# A minibinder against an EfeO-type cupredoxin-like domain

The binder covers a surface of β-strands and adjoining loops on a bacterial EfeO-type cupredoxin-like domain-containing protein. Much of this surface is nonpolar, with some polar and positively charged side chains mixed in.

Target sequence: MALAGCLSGGNVLAADPSVPAKPMREITLVSVDFEGTKVWVPGTLVAKKGDRVKLKLINRIMTGPNTHGFAIDDFGVKVVVARETPQSVVFTADKAGLFPFHCHLHPPHIGGQILILE

Starting minibinder, 71 residues: MRYKLFMFRVTRDKIELLEELESDDLEELRRKLRKRIAGYPVHFQTPNSASVVVDKGAVDNLVIVSDELEQ

Modelled complex:
């Protein structure tokens, strides 16, 4: 009855049928260059405390460096995203509040925030 | 049902909460959202959220939330 599926890394799912699975909250973000201002969008992410959050990160900045960063320091998220190589990251929104995210590679890039509701 | 509209301004150095509005009328908040971004080039928008560049290096992020609202 107990499954050992939690050890394969990356994409572990809660597969135990005796516990209702909490759906993963999936959010796509795109980095864009809008008239010279580089920004991740959407600029505000929303989750509830306890959510498992999967971020799909797509870099559509077609000028300058091939890579841009995405980091949420308060949840240990730090990802480098190349222009043709979308990335995914999963974290648990285990505390409520307002937490910034930013490009950790290029400080002039505009980040945003994640709002985690109780 | 209560809805909240948050308006944040983000620059390279800070995030600032500019406004927090509460209403039982979702369409009232949606109209306020649309009014706040009017006149800017829109680069991301849903009925309940928006991100717009308001100045060089400044972005306004708006989002409407409630217990039952999906993005």
């Amino acid at each position: 009855m107990a499954l050992a599926g939690c050890l394969s890394g990356g994409n572990v799912l809660a597969a135990d049928p005796s516990v209702p699975a909490k759906p993963m909250r999936e959010i796509t973000l795109v980095s864009v260059d809008f008239e010279g201002t580089k920004v991740w969008v959407p600029g505000t992410l929303v989750a509830k405390k306890g959510d498992r959050v999967k971020l799909k990160l797509i870099n559509r900045i077609m000028t300058g460096p091939n890579t841009h960063g995405f980091a949420i320091d308060d949840f240990g998220v730090k990802v480098v995203v190349a222009r043709e190589t979308p990335q995914s990251v999963v974290f648990t929104a285990d505390k409520a509040g307002l937490f910034p995210f930013h490009c950790h590679l290029h400080p002039p890039h505009i980040g945003g925030q994640i709002l985690i509701l109780e | 049902m209560r809805y909240k509209l948050f308006m944040f301004r983000v620059t390279r150095d800070k995030i600032e909460l500019l406004e927090e509005l509460e209403s039982d009328d979702l369409e009232e908040l949606r109209r306020k959202l649309r009014k706040r971004i009017a006149g800017y080039p829109v680069h991301f928008q849903t009925p309940n959220s928006a991100s717009v560049v308001v100045d060089k290096g400044a972005v306004d992020n708006l989002v409407i939330v409630s217990d039952e609202l999906e993005q």

Every structure and binding outcome here is a computed prediction, and none has been checked by experiment. Each mutant carries one edit to the binder and is compared with the incumbent, the best design up to that point.

## The third strand and the loop after the first

Does the His43Trp mutant bind better or worse than the starting design? Neither; predicted binding is about the same, so the start remains the incumbent. His43, in the binder's third strand, rests against target Phe34. The larger tryptophan also reaches target Val32 and Val41, but this wider nonpolar contact brings no clear benefit.

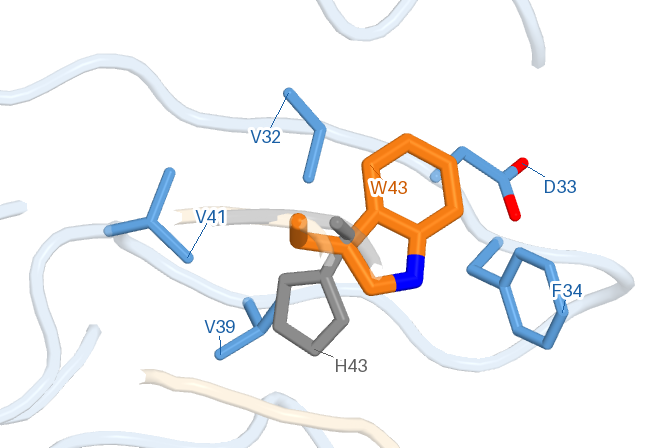
His43Trp near target Val32, Phe34 and Val41, with the old side chain gray, the new one orange and target residues blue. In every panel, a dashed line is a polar contact in that particular model; the description keeps to bonds found in a majority of the models.

Does Arg12Ala improve binding? Yes, in the prediction, and this mutant becomes the incumbent. Both the old and the new loop residue lie against target Pro108, so the contacts do not explain the gain. Possibly a small nonpolar group suits the proline ring better than a long, flexible, charged one.

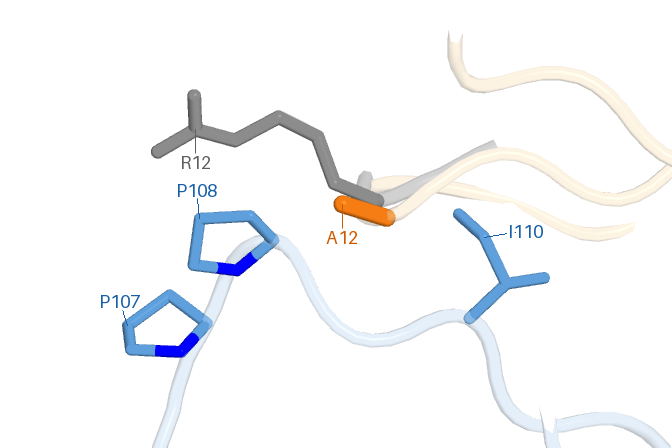
Arg12Ala beside target Pro107, Pro108 and Ile110.

## The loop before the fifth strand, and the first strand

Does Lys56Thr make a better or a worse binder? A far worse one, as modelled, and the edit is dropped. The loop lysine only grazes target Thr37, yet the threonine mutant cannot be placed reliably on the target. So slight a contact does not account for the loss; an effect on loop shape is one possibility.

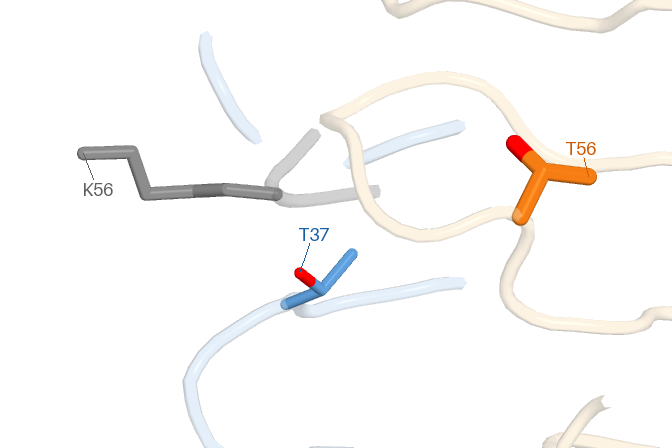
Lys56Thr, laid onto the earlier design's pose, near target Thr37.

What is the verdict on Phe8Glu? It is strongly detrimental to predicted binding, and the incumbent stands. Phe8, in the binder's first strand, presses against target Leu98 and Gln113, whereas glutamate leaves the binding arrangement uncertain. Trading an aromatic ring for a charge beside leucine probably sacrifices packing and adds the cost of stripping water from a carboxylate.

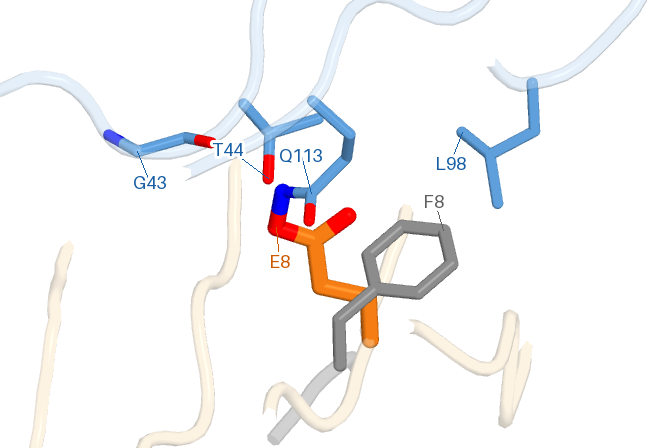
Phe8Glu with target Gly43, Thr44, Leu98 and Gln113.

## The tail and the fourth and fifth strands

Is Glu70Leu worth pursuing? Yes, it is predicted to bind better, and it joins Ala12 in the incumbent. Glutamate in the binder's C-terminal tail only brushes target Arg25. Leucine nestles against target Arg25, Val46, Ala47 and Lys48, and its backbone hydrogen-bonds to Arg25. The carbon-rich stems of arginine and lysine likely help make this a good site for a nonpolar group.

Elsewhere, binder Val10 gains contact with target Gly112 and binder Val63 with target Val46, while binder Asp67 loses a backbone hydrogen bond to target Lys48.

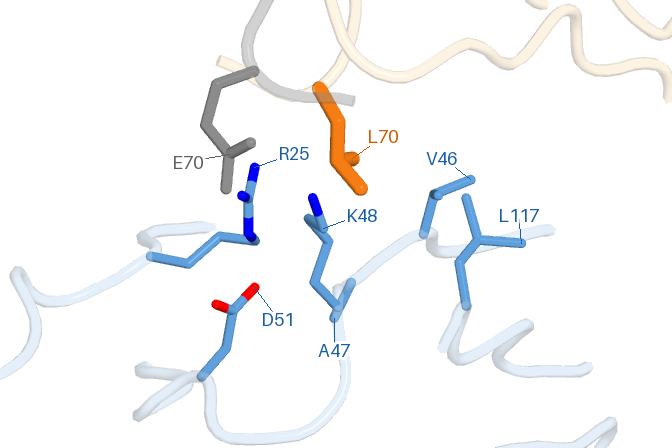
Glu70Leu with target Arg25, Val46, Ala47, Lys48 and Leu117.

Is Ser51Thr good or bad news for binding? The predicted news is neutral, and serine stays. In the fourth strand, either residue touches target Val41 and hydrogen-bonds to the backbone of target Gly43, consistent with their shared hydroxyl group. Binder Val10 loses contact with target Gly112 at no evident cost.

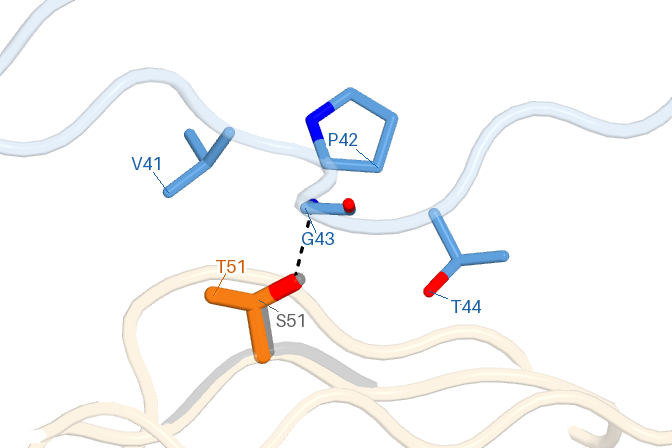
Ser51Thr beside target Val41, Pro42, Gly43 and Thr44.

Does the Val59Thr mutant bind better or worse than the incumbent? Neither; it is computed to be about the same and is not kept. Threonine resembles valine in shape and preserves this fifth-strand position's contacts with target Val39 and Ile110, which may be why its polarity is tolerated.

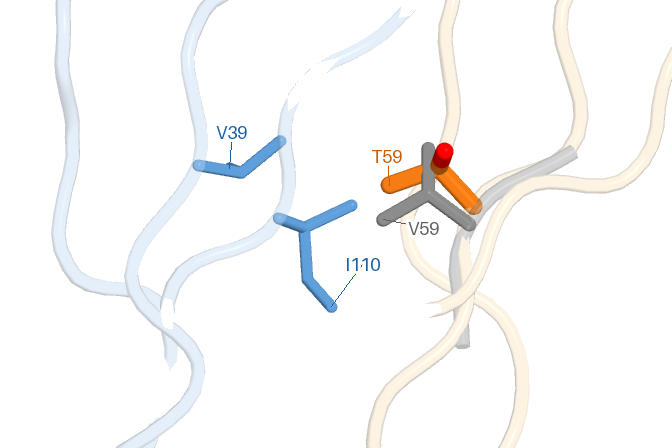
Val59Thr with target Val39 and Ile110.

Does Leu70Gln improve binding? No, it makes predicted binding worse, so leucine stays. Glutamine makes no lasting contact, giving up both the backbone hydrogen bond to target Arg25 and the packing around target Val46. Its polar amide is presumably better satisfied in water.

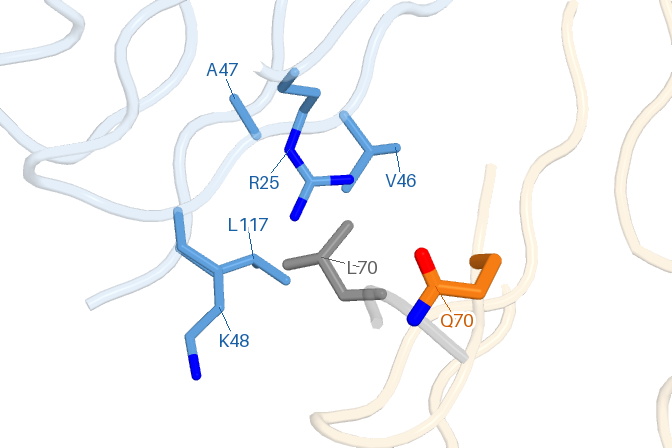
Leu70Gln with target Arg25, Val46, Ala47, Lys48 and Leu117.

Does Asp67Leu give a better or a worse binder? A much worse one is predicted, and the edit is discarded. Asp67, in the binder's tail, forms a salt bridge with target Lys48. Leucine cannot pair with that charge, and the mutant has no dependable bound arrangement, suggesting that the bridge helps hold the tail in place.

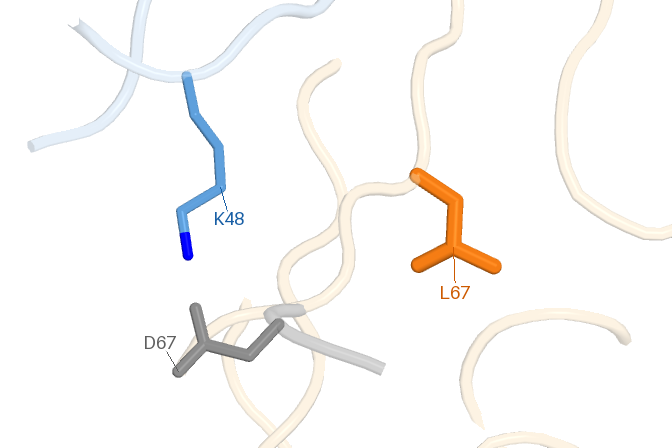
Asp67Leu, laid onto the earlier design's pose, near target Lys48.

What is the verdict on Val63His? It is detrimental to modelled binding, and valine remains. Both side chains reach from the fifth strand to target Thr44 and Val46, so no lost contact explains the drop. The bulkier, more polar histidine may simply fit the space less well.

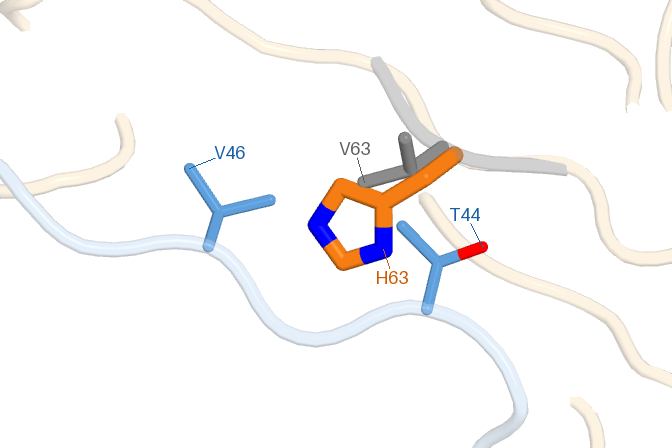
Val63His beside target Thr44 and Val46.

## The first strand, the loop before the fifth, and the tail

Is Phe8Val worth pursuing? No, it is expected to bind far worse, and phenylalanine stays. The incumbent's ring spans target Thr44, Leu98 and Gln113, while valine reaches only Gln113. Binder Ser51 also loses contact with target Val41, binder Val59 parts from target Val39, and binder Gly57 loses its backbone hydrogen bond to target Thr37. Taken with Phe8Glu, this suggests that the position needs bulk as well as nonpolar character.

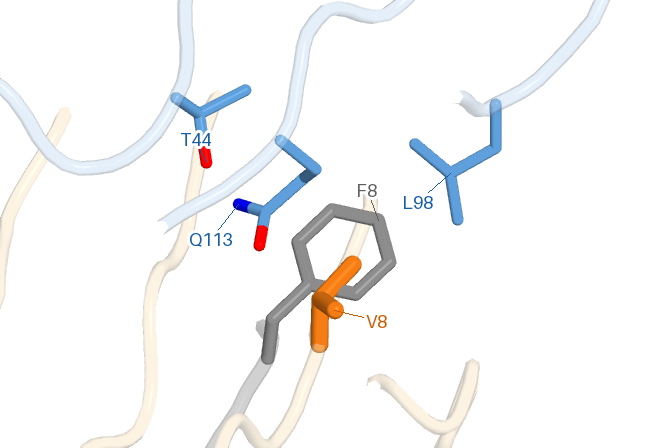
Phe8Val with target Thr44, Leu98 and Gln113.

Is Lys56Arg good or bad news for binding? Very bad news: predicted binding falls sharply, and lysine is retained. Arginine keeps the positive charge, yet this mutant, like Lys56Thr, finds no convincing position on the target. Charge alone therefore seems insufficient, and lysine's glancing contact with target Thr37 leaves the sensitivity unexplained.

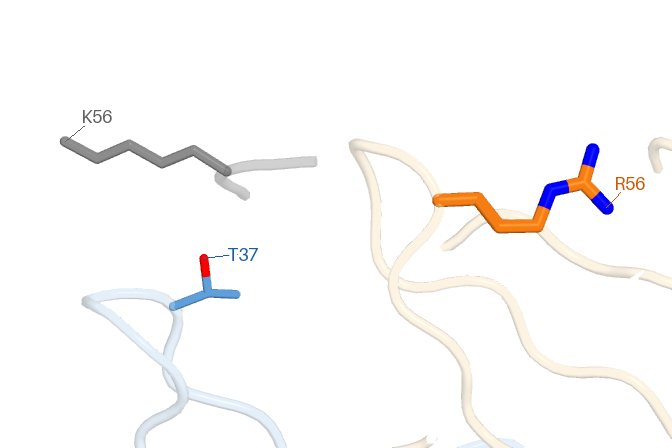
Lys56Arg, laid onto the earlier design's pose, near target Thr37.

Does the Asp67Pro mutant bind better or worse than the incumbent? Worse; computed binding drops, and aspartate stays. Proline loses the salt bridge to target Lys48 and makes no persistent contact in its place. Both replacements remove the negative charge, which supports a role for the bridge but does not explain why leucine costs more.

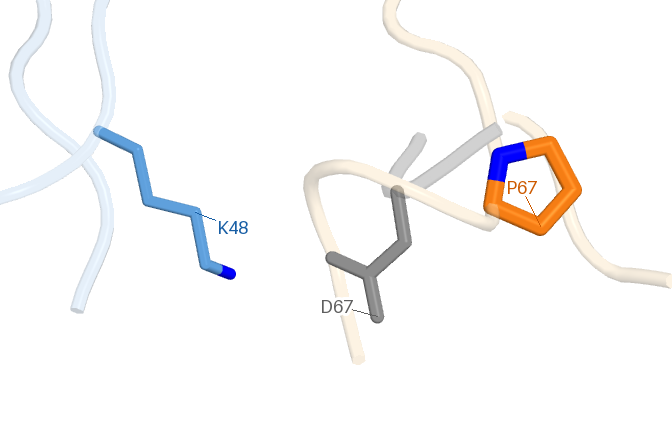
Asp67Pro near target Lys48.

Does Leu70Asp improve binding? No, predicted binding worsens, and the edit is set aside. Aspartate forms a salt bridge with target Arg25, and binder Gln71 comes to rest on target Val46, but leucine's packing and backbone hydrogen bond are gone. At this position, a charge pair appears to be worth less than a close nonpolar fit.

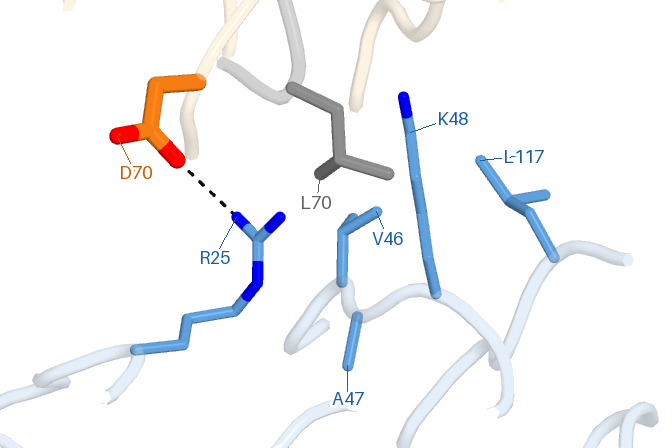
Leu70Asp with target Arg25, Val46, Ala47, Lys48 and Leu117.

Does Leu70Met make a better or a worse binder? Neither; it stays comparable in the prediction, so leucine keeps its place. Methionine retains the backbone hydrogen bond to target Arg25 and the contacts with target Val46, Ala47 and Lys48, while exchanging packing against Arg25 for target Leu117. This fits a preference for a sizeable nonpolar side chain.

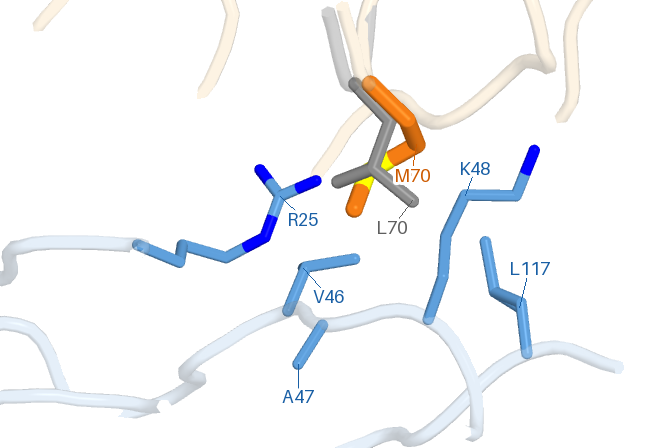
Leu70Met with target Arg25, Val46, Ala47, Lys48 and Leu117.

## The strands facing target Gly43 and Phe34

What is the verdict on Asn61Asp? It is neutral for predicted binding and is not carried forward. Asparagine, in the fifth strand, lies against target Gly43 and hydrogen-bonds to its backbone. Aspartate still touches Gly43 but bonds to target Gln113 instead, so one polar interaction may offset the other. Binder Val10 loses contact with target Gly112, as does binder Val63 with target Val46.

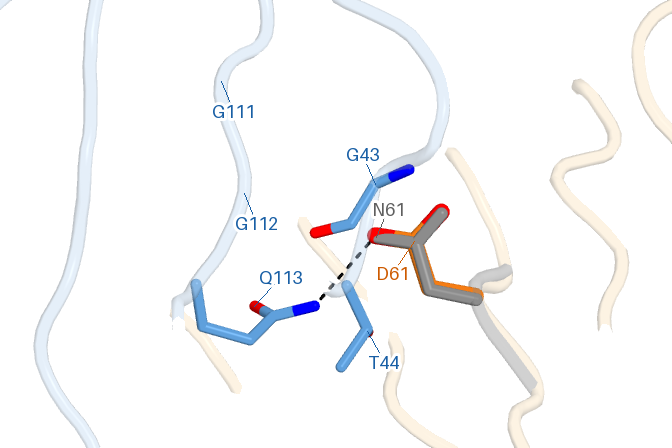
Asn61Asp with target Gly43, Thr44, Gly112 and Gln113.

Is Val53Thr worth pursuing? No, it is modelled to bind worse, and the incumbent holds. Valine in the fourth strand sits against target Phe34 and Thr37, whereas threonine only skims Phe34. Binder Ser51 and Val59 also lose their respective contacts with target Val41 and Val39. The swap tolerated at binder position 59 is costly here, perhaps because a hydroxyl is poorly accommodated beside the aromatic ring.

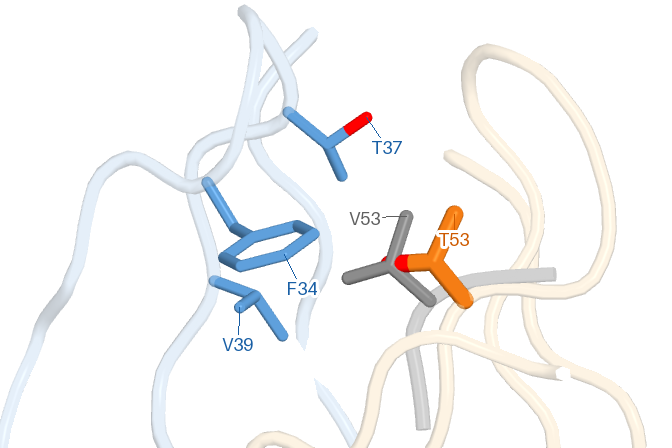
Val53Thr beside target Phe34, Thr37 and Val39.

Is His43Leu good or bad news for binding? Good news: predicted binding rises, and this mutant becomes the incumbent. In the design it replaces, His43 no longer holds a consistent contact with the target. Leucine engages target Val32, Phe34 and Val41, although binder Val53 loses touch with target Thr37.

Tryptophan reaches the same residues without a gain, so leucine's smaller, aliphatic shape may fit better. That inference is tentative because the two edits are made in different backgrounds.

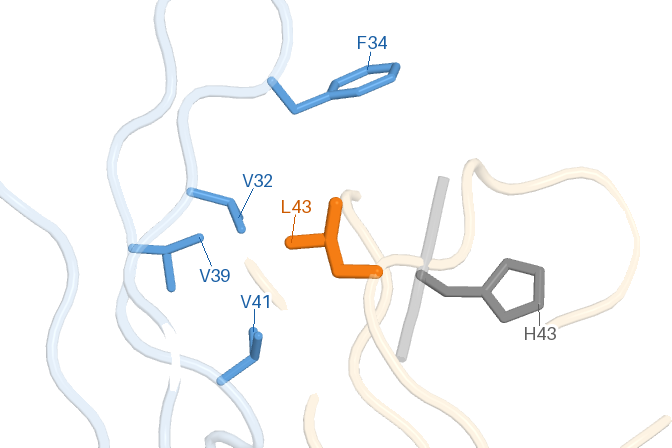
His43Leu with target Val32, Phe34, Val39 and Val41.

## The whole interface

The best design overall combines Arg12Ala, His43Leu and Glu70Leu. It is predicted to bind far better than the start, and its interface is modelled with confidence.

Final sequence: MRYKLFMFRVTADKIELLEELESDDLEELRRKLRKRIAGYPVLFQTPNSASVVVDKGAVDNLVIVSDELLQ

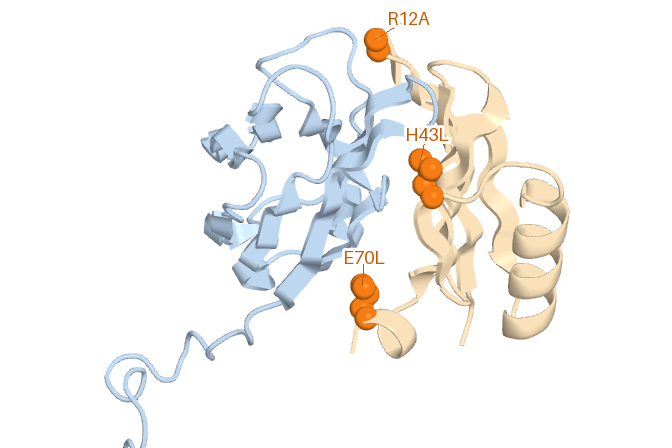
The final complex, with the target pale blue, the binder pale orange and side chains that differ from the start as orange spheres.

The predictions favor a broad nonpolar face on the binder. Position 8 does best with the large phenylalanine ring over target Thr44, Leu98 and Gln113. Leucine suits position 43, beside target Phe34, and leucine or methionine suits position 70, beside target Val46. Valine is preferred at binder positions 53 and 63, and alanine over arginine at 12. Binder Phe6, Val10, Ile15, Pro41, Phe44 and Val65 extend this face, though no mutant tests them.

Among the binder's polar residues, the predictions favor keeping Asp67 opposite target Lys48, and keeping Lys56 even though its role is unclear. They tolerate threonine at 51 or 59 and aspartate at 61. They argue against a small or acidic residue at 8, a polar or acidic one at 70, threonine at 53, histidine at 63, threonine or arginine at 56, and losing the negative charge at 67.